A minibinder against a Nocardiopsis DUF3168 domain-containing protein

The starting design was a helical minibinder of 91 residues: SRYLDRIFSRMSDKTKLDILNFLAGIMEKYGPGSPSMRDARYVIRQVLMNIDPENPDLERFLAKYADRNPDLYVVLMQLKSEAQDIVDYNN

Its target was a DUF3168 domain-containing protein from Nocardiopsis: MVAWLAERLPEVRVCTKLPAAERLREELPVVRVRRAPGGQSTHAGETTVLFELDALDTDPEVVWATTRAATEELVALSTRFYQNVLVDDVRLHSGPGQATHPDPELYRTFQIVRLASRSDG

Co-folded model of the target and the binder:
């Protein structure tokens, strides 16, 4: 997921952990992807995984444009092979919302993304 | 607040999880995003600032809502993410 977004959004810093506070503003815009708890495997071999997707920037128009772009590139994984996995479906578990960050100059969005994939079995 | 941070930092993670379960139950009943739950959300975020974010019982607690109540799940996950960012920002 991180590699896909980094490839598709070359002007965005895609990471799993934010840069240190003193460097964070120099690395904007940032998209952070982290695995979230939950998800399941079915008897049919379908596995669902949940991810957090955060976007941060000082400009609210940039943060929302970055959010839309990241979501669109993740959804574009649907019905594709990526890293030897068939990605059946990528969709929002919930739409993006405004979240807070302790740096008062930063705007932040937060959303949960659901990825369904199949194993042979 | 600093007062709540002091209180929660001295509690066991088990007691913190009991508080989370209680408040999540209230939020499930009354609507996790509603204005009436503002104080509950605030307290949950404060607890989450003071619990081991990798605690497997915390992950189990959050995971329980993923399909059961997606609106509550998203609110809880956003509060956890905000709490972790506050802790990281302040060291």
């Amino acid at each position: 997921m991180v590699a896909w977004l980094a490839e598709r959004l070359p002007e965005v810093r895609v990471c799993t952990k934010l840069p240190a506070a003193e460097r964070l503003r120099e690395e904007l815009p940032v998209v952070r992807v982290r695995r979230a708890p939950g998800g399941q495997s079915t008897h049919a071999g379908e596995t669902t995984v949940l991810f957090e997707l955060d976007a941060l920037d000082t400009d609210p128009e940039v943060v929302w444009a970055t959010t839309r772009a990241a979501t669109e590139e993740l959804v574009a994984l649907s019905t594709r092979f990526y890293q030897n996995v068939l990605v059946d479906d990528v969709r929002l578990h919930s739409g993006p919302g405004q979240a807070t960050h302790p740096d008062p100059e930063l705007y932040r969005t937060f959303q949960i993304v659901r990825l369904a994939s199949r194993s042979d079995g | 607040s600093r007062y709540l941070d002091r209180i929660f930092s001295r509690m066991s993670d088990k007691t913190k999880l009991d508080i989370l379960n209680f408040l999540a139950g209230i939020m499930e009943k009354y609507g996790p995003g509603s204005p009436s739950m503002r104080d509950a959300r605030y307290v949950i975020r404060q607890v989450l600032m003071n619990i081991d974010p990798e605690n497997p019982d915390l992950e189990r607690f959050l995971a329980k809502y993923a399909d059961r109540n997606p609106d509550l799940y998203v609110v809880l996950m956003q509060l956890k993410s905000e709490a972790q960012d506050i802790v990281d920002y302040n060291n």

Binder helix 5 lay across the target's strands, running from a largely nonpolar patch (L50, F110, I112) past an arginine cluster (R32, R34, R108) to the loop spanning T100 to D103. Binder helix 4 rested against target P37 and H93. All structures and outcomes here were computed, and none reflects a measured affinity. Substitutions always refer to the binder, and each step began from the working design, the best one up to that point.

Step 1. E59Q/Y89F changed a helix 4 glutamate that grazed target P37 and a helix 5 tyrosine that lay against target A21, P102 and D103. The pair was predicted to be neutral and was not kept. Q59 settled against the target proline and F89 held the tyrosine's contacts, suggesting that the hydroxyl added little.

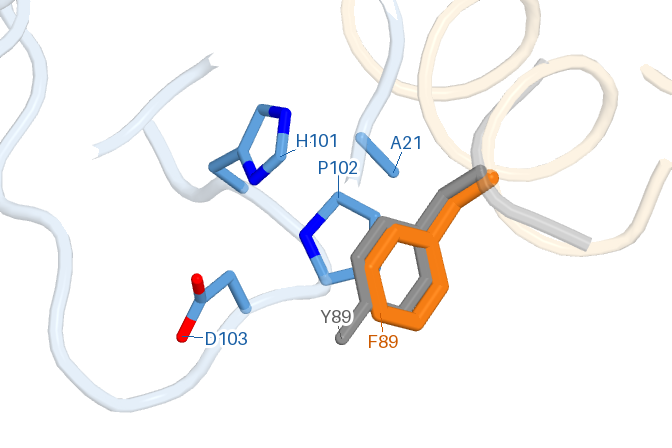
Y89F near target A21, H101, P102 and D103, with the old side chain in gray, the new one in orange and target residues in blue. These views use one predicted model apiece and draw its polar contacts as dashes; the description keeps to bonds found in a majority of the models.

Step 2. Y73L/I86K altered two helix 5 residues. Y73 had hydrogen-bonded to the backbone of target P37 and touched L50, H93 and I112, while I86 had met target P102. The prediction was deleterious, and both substitutions were dropped. L73 only brushed target P37 and L50, and helix 4 lost contacts, whereas K86 still reached target P102. Loss of the aromatic ring seemed the likelier cause, though it was not isolated.

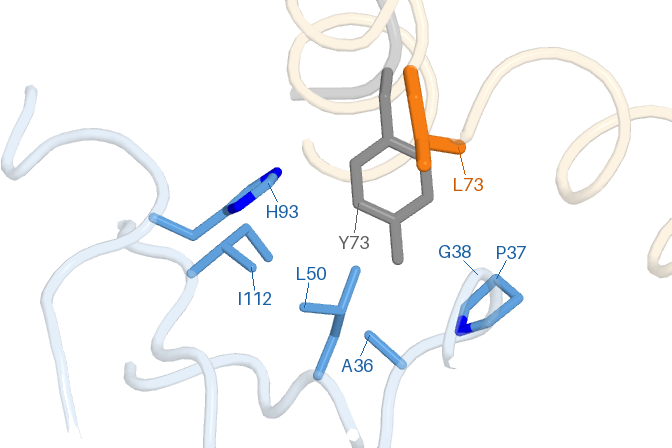
Y73L among target A36, P37, G38, L50, H93 and I112.

Step 3. E82L/D85Q replaced two helix 5 carboxylates. E82 had hydrogen-bonded to the backbone and side chain of target T100; D85 had formed salt bridges with target R32 and R108 and touched H101. Predicted to be strongly deleterious, the pair was discarded. L82 scarcely reached the target loop, and Q85 lay against target L18 and P102. Losing both polar anchors probably explained the large cost.

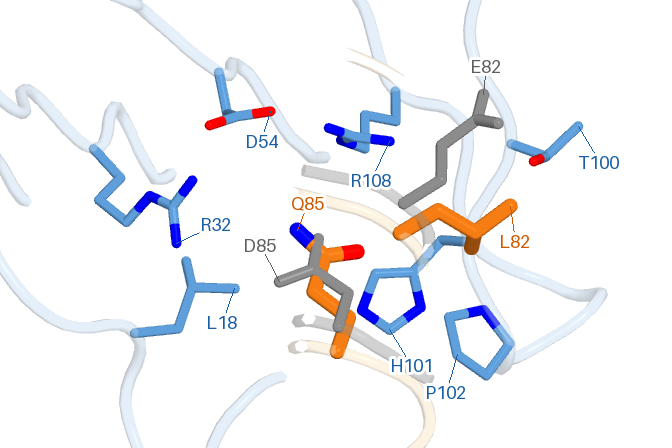
E82L/D85Q with target L18, R32, T100, H101, P102 and R108.

Step 4. Y73W/E82T enlarged the ring beside target P37 and shortened the side chain bonded to target T100. This was predicted to be strongly deleterious and was rejected. W73 contacted target A36, L50, H93 and I112, T82 hydrogen-bonded to target R108 instead of T100, and binder M77 lost target E52 and F110. Crowding by the indole, release of the loop, or both may have been responsible.

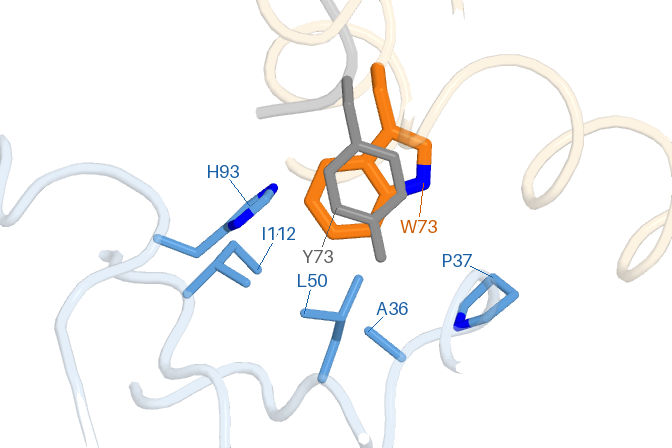
Y73W among target A36, P37, L50, H93 and I112.

Step 5. I86A trimmed the helix 5 side chain resting on target P102. The predicted effect was neutral, and isoleucine stayed. Alanine hardly reached the proline, so that contact appeared to contribute little.

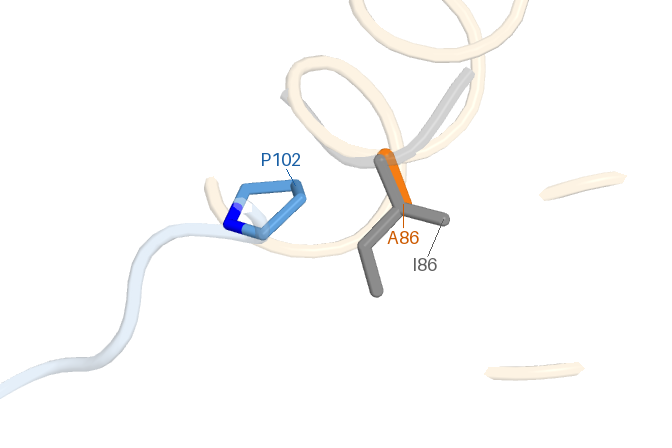
I86A beside target P102.

Step 6. D85Y put an aromatic ring in place of the aspartate paired with target R32 and R108. It was predicted to be neutral and was not adopted. Y85 spread over target L18, R32, D54, H101, P102 and R108. Aromatic rings can lie favorably against arginines, and this broad packing plausibly made up for the lost salt bridges.

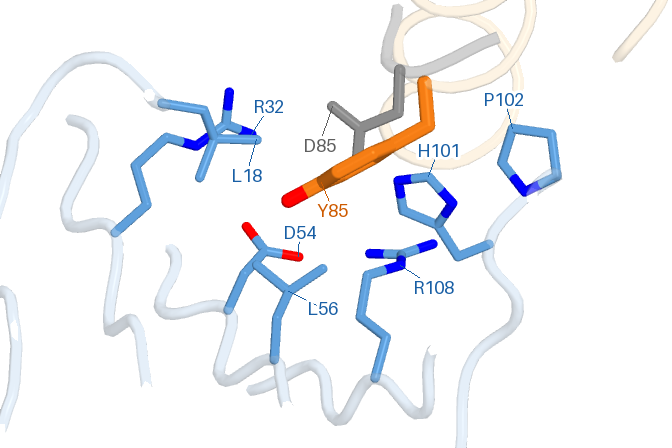
D85Y with target L18, R32, D54, H101, P102 and R108.

Step 7. Y73F removed the hydroxyl from the tyrosine bonded to the backbone of target P37. A neutral prediction left tyrosine in place. F73 made no such bond but fitted against target P37, L50 and I112, which suggested that the ring mattered more than its hydroxyl.

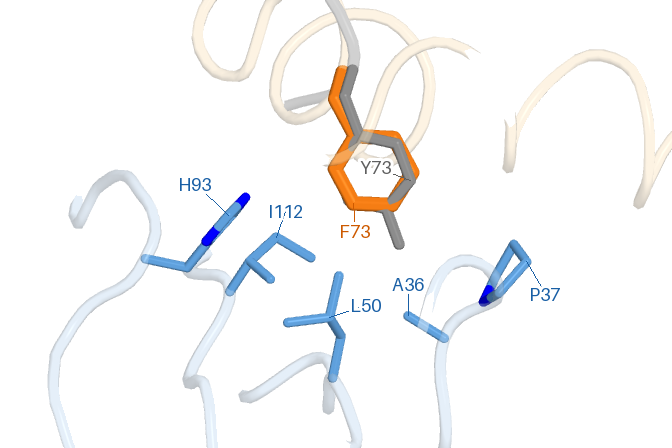
Y73F among target A36, P37, L50, H93 and I112.

Step 8. A63F/D85G enlarged a helix 4 alanine touching target P37 and removed the side chain bridging target R32 and R108. The combination was predicted to be deleterious and was set aside. F63 covered target P37 and G38, but G85 only grazed target P102, and binder S81 lost its hydrogen bond to target R34. Glycine offered nothing in place of the salt bridges and may have loosened the helix, although a cost from F63 could not be excluded.

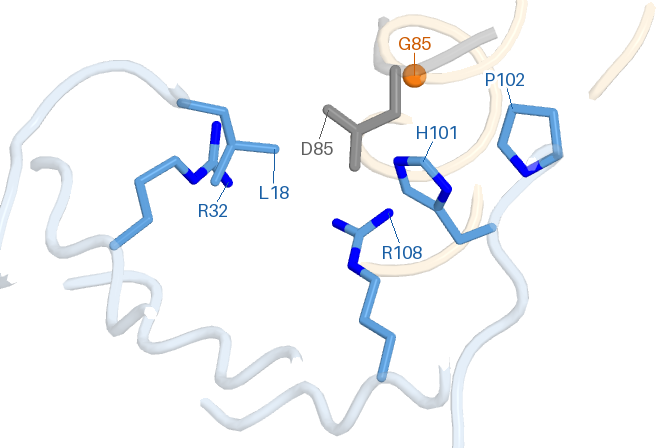
D85G with target L18, R32, H101, P102 and R108.

Step 9. E59F replaced the helix 4 glutamate at the edge of target P37. It too was left behind, being predicted to be neutral. F59 made fuller contact with the proline, but extra packing at this rim apparently gained little.

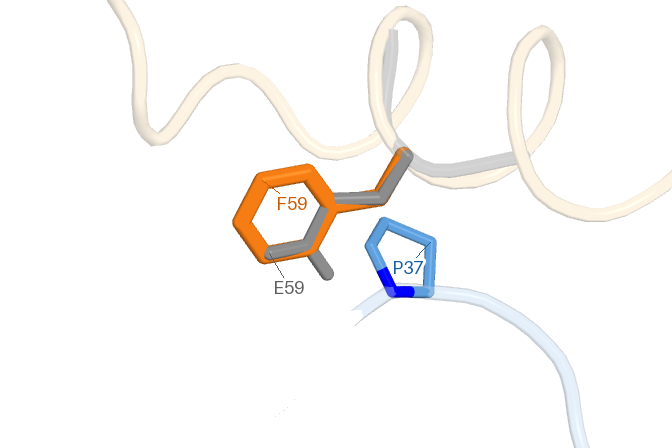
E59F beside target P37.

Step 10. D67L changed a binder loop aspartate that formed a salt bridge with target R114. The prediction was neutral, so the starting sequence remained the working design. L67 only skimmed target Q40. The lost bridge was probably worth little, as is common for charge pairs exposed to water.

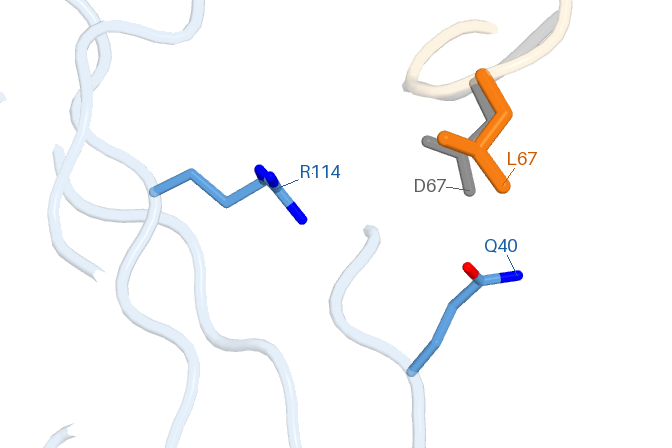
D67L near target Q40 and R114.

Step 11. A66L extended a helix 4 alanine whose backbone hydrogen-bonded to target H93. The substitution was predicted to be beneficial and entered the working design. L66 nestled against target G38, L50 and H93, taking over the last two from binder Y73. Farther along, binder S81 gained a hydrogen bond to target E52. The larger nonpolar side chain likely covered this patch more fully.

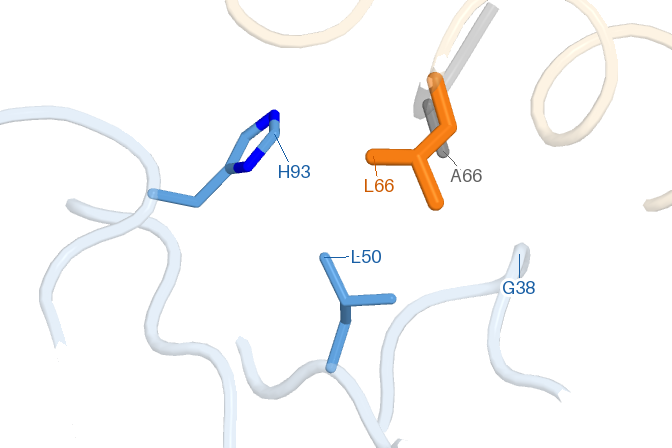
A66L among target G38, L50 and H93.

Step 12. Q84I/D85L made two helix 5 positions nonpolar: Q84 had lightly touched target R34, and D85 had paired with target R32 and R108. The result was predicted to be deleterious, and neither was kept. I84 barely reached the arginines, L85 lay against target H101 and R108, and binder K80 came close to the like-charged target R34. Aliphatic side chains seemed a poor match for this positive cluster, though their separate effects were unknown.

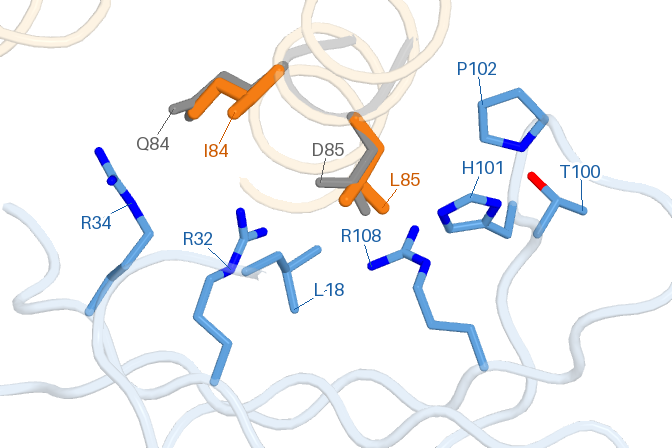
Q84I/D85L with target R32, R34, H101 and R108.

Step 13. V74H/Q78R changed residues one turn apart on helix 5. V74 had touched target S94, while Q78 had hydrogen-bonded to the backbone of target Q98 and contacted A99 and F110. Predicted to be beneficial, both joined A66L in the working design. H74 hydrogen-bonded to target S94 and reached F110; R78 kept the glutamine's packing but lost its hydrogen bond. Binder Q84 also gained a bond to target R34. Histidine's combination of a flat ring and polar nitrogens offered a plausible explanation, but neither substitution was tried alone.

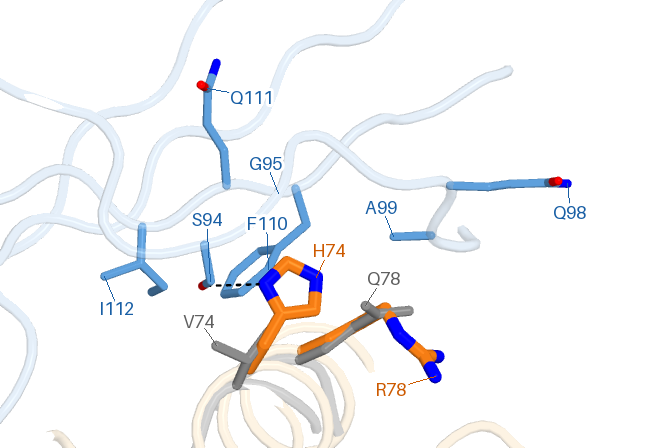
V74H/Q78R with target S94, Q98, A99, F110 and I112.

Step 14. R6K swapped a helix 1 arginine that had no lasting contact with the target. The swap was predicted to be neutral and was not retained. Lysine likewise stayed clear of the interface, presumably leaving it undisturbed.

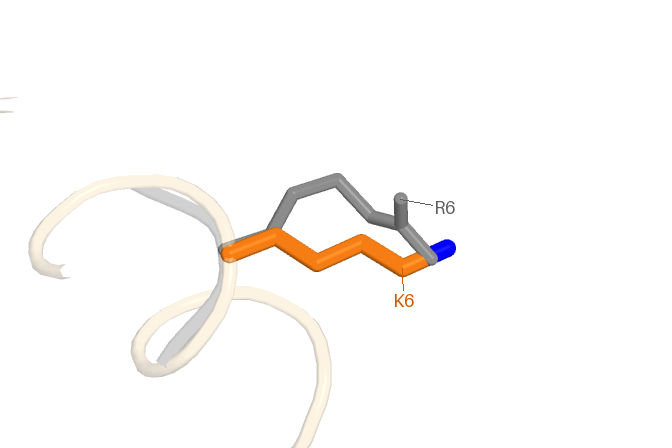
R6K, with no target residue near enough to draw.

Step 15. R6K/D39E combined that substitution with one at a helix 3 aspartate, also outside the interface. The prediction was again neutral, and the working design stood. Neither new residue engaged the target and both preserved charge, which probably explained the lack of effect.

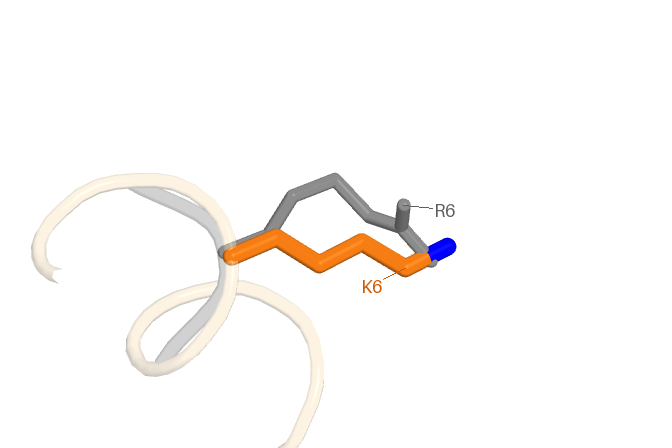
R6K from the R6K/D39E pair, with no target residue in range.

Step 16. L66A/I86A shortened the leucine lying on target G38, L50 and H93 and the isoleucine on target P102. Together they were predicted to be neutral, so L66 and I86 stayed. A66 kept the backbone bond to target H93, A86 barely met target P102, and binder Y73 regained target L50 and H93. The tyrosine may have compensated, but the contacts did not explain why leucine had helped earlier yet seemed dispensable here.

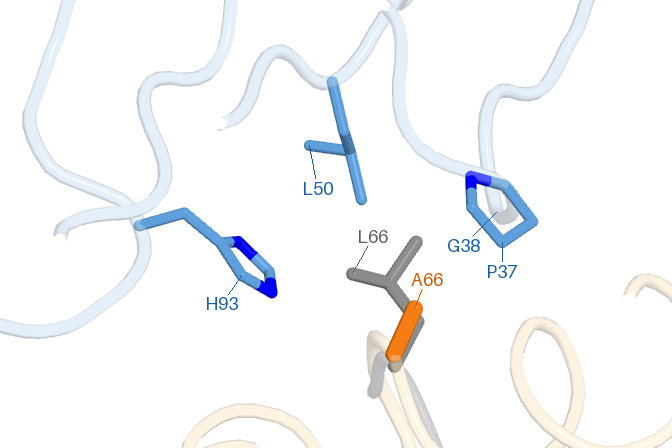
L66A near target P37, G38, L50 and H93.

Step 17. R10K changed another helix 1 arginine with no stable target contact. With a neutral prediction, it was not carried forward. K10 remained off the interface. Binder D67 formed its salt bridge with target R114 without evident benefit, consistent with step 10.

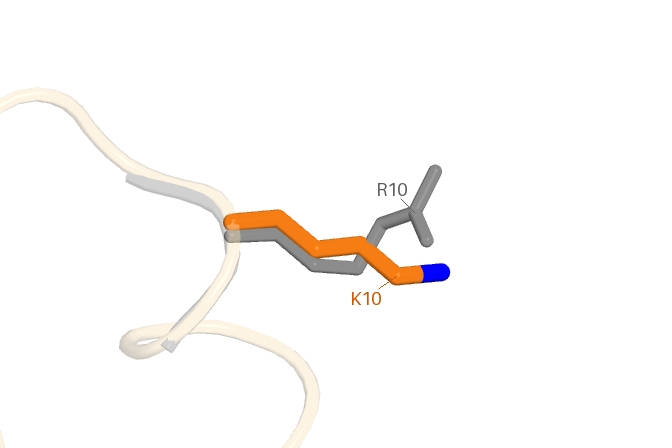
R10K, with no target residue close enough to show.

Step 18. S34Q lengthened a binder loop serine that did not engage the target. It was predicted to be neutral and was not taken up. The glutamine found no partner on the target either, and the bridge from binder D67 to target R114 again appeared, seemingly to little effect.

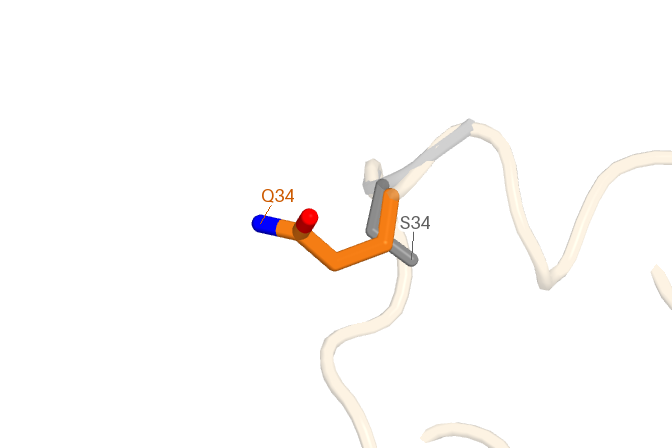
S34Q, with no target residue in view.

The best design overall came from step 13 and carried A66L/V74H/Q78R. It was predicted to improve on the start, and its interface was modelled with confidence. Its sequence was: SRYLDRIFSRMSDKTKLDILNFLAGIMEKYGPGSPSMRDARYVIRQVLMNIDPENPDLERFLAKYLDRNPDLYHVLMRLKSEAQDIVDYNN

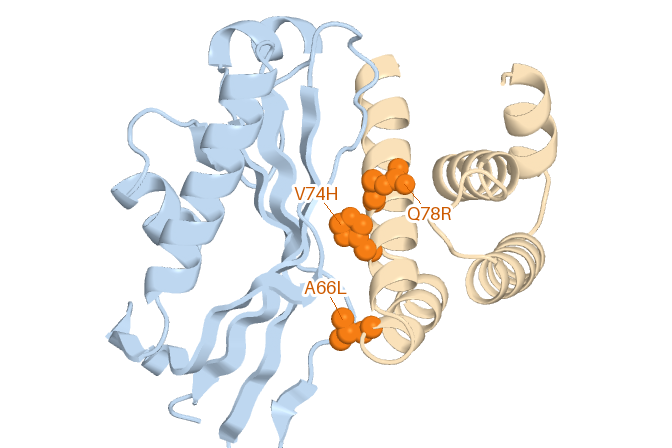
The final complex, with the target in pale blue, the binder in pale orange and the side chains of A66L/V74H/Q78R as orange spheres.

For this target, the predictions favored a helix 5 that was largely nonpolar at one end and polar where it crossed the arginines. Binder position 73 was best served by tyrosine or phenylalanine near target P37 and I112. Histidine at 74 together with arginine at 78 suited the surface around target S94, A99 and F110. Leucine at 66 on helix 4 helped cover target L50 and H93, though its value appeared to depend on the other substitutions. Binder M77 and S81 sat centrally, supplying nonpolar packing and hydrogen bonds respectively, but were never varied.

At the polar end, the predictions favored keeping glutamate at 82 to hold target T100, and either aspartate or a broadly packed tyrosine at 85 against target R32 and R108. They argued against leucine or tryptophan at 73, leucine or threonine at 82, and glutamine, glycine or leucine at 85, although each of these was seen only alongside a second substitution. Binder positions 59, 67 and 89 tolerated what was tried, position 86 accepted alanine, and mild substitutions away from the interface brought no predicted gain.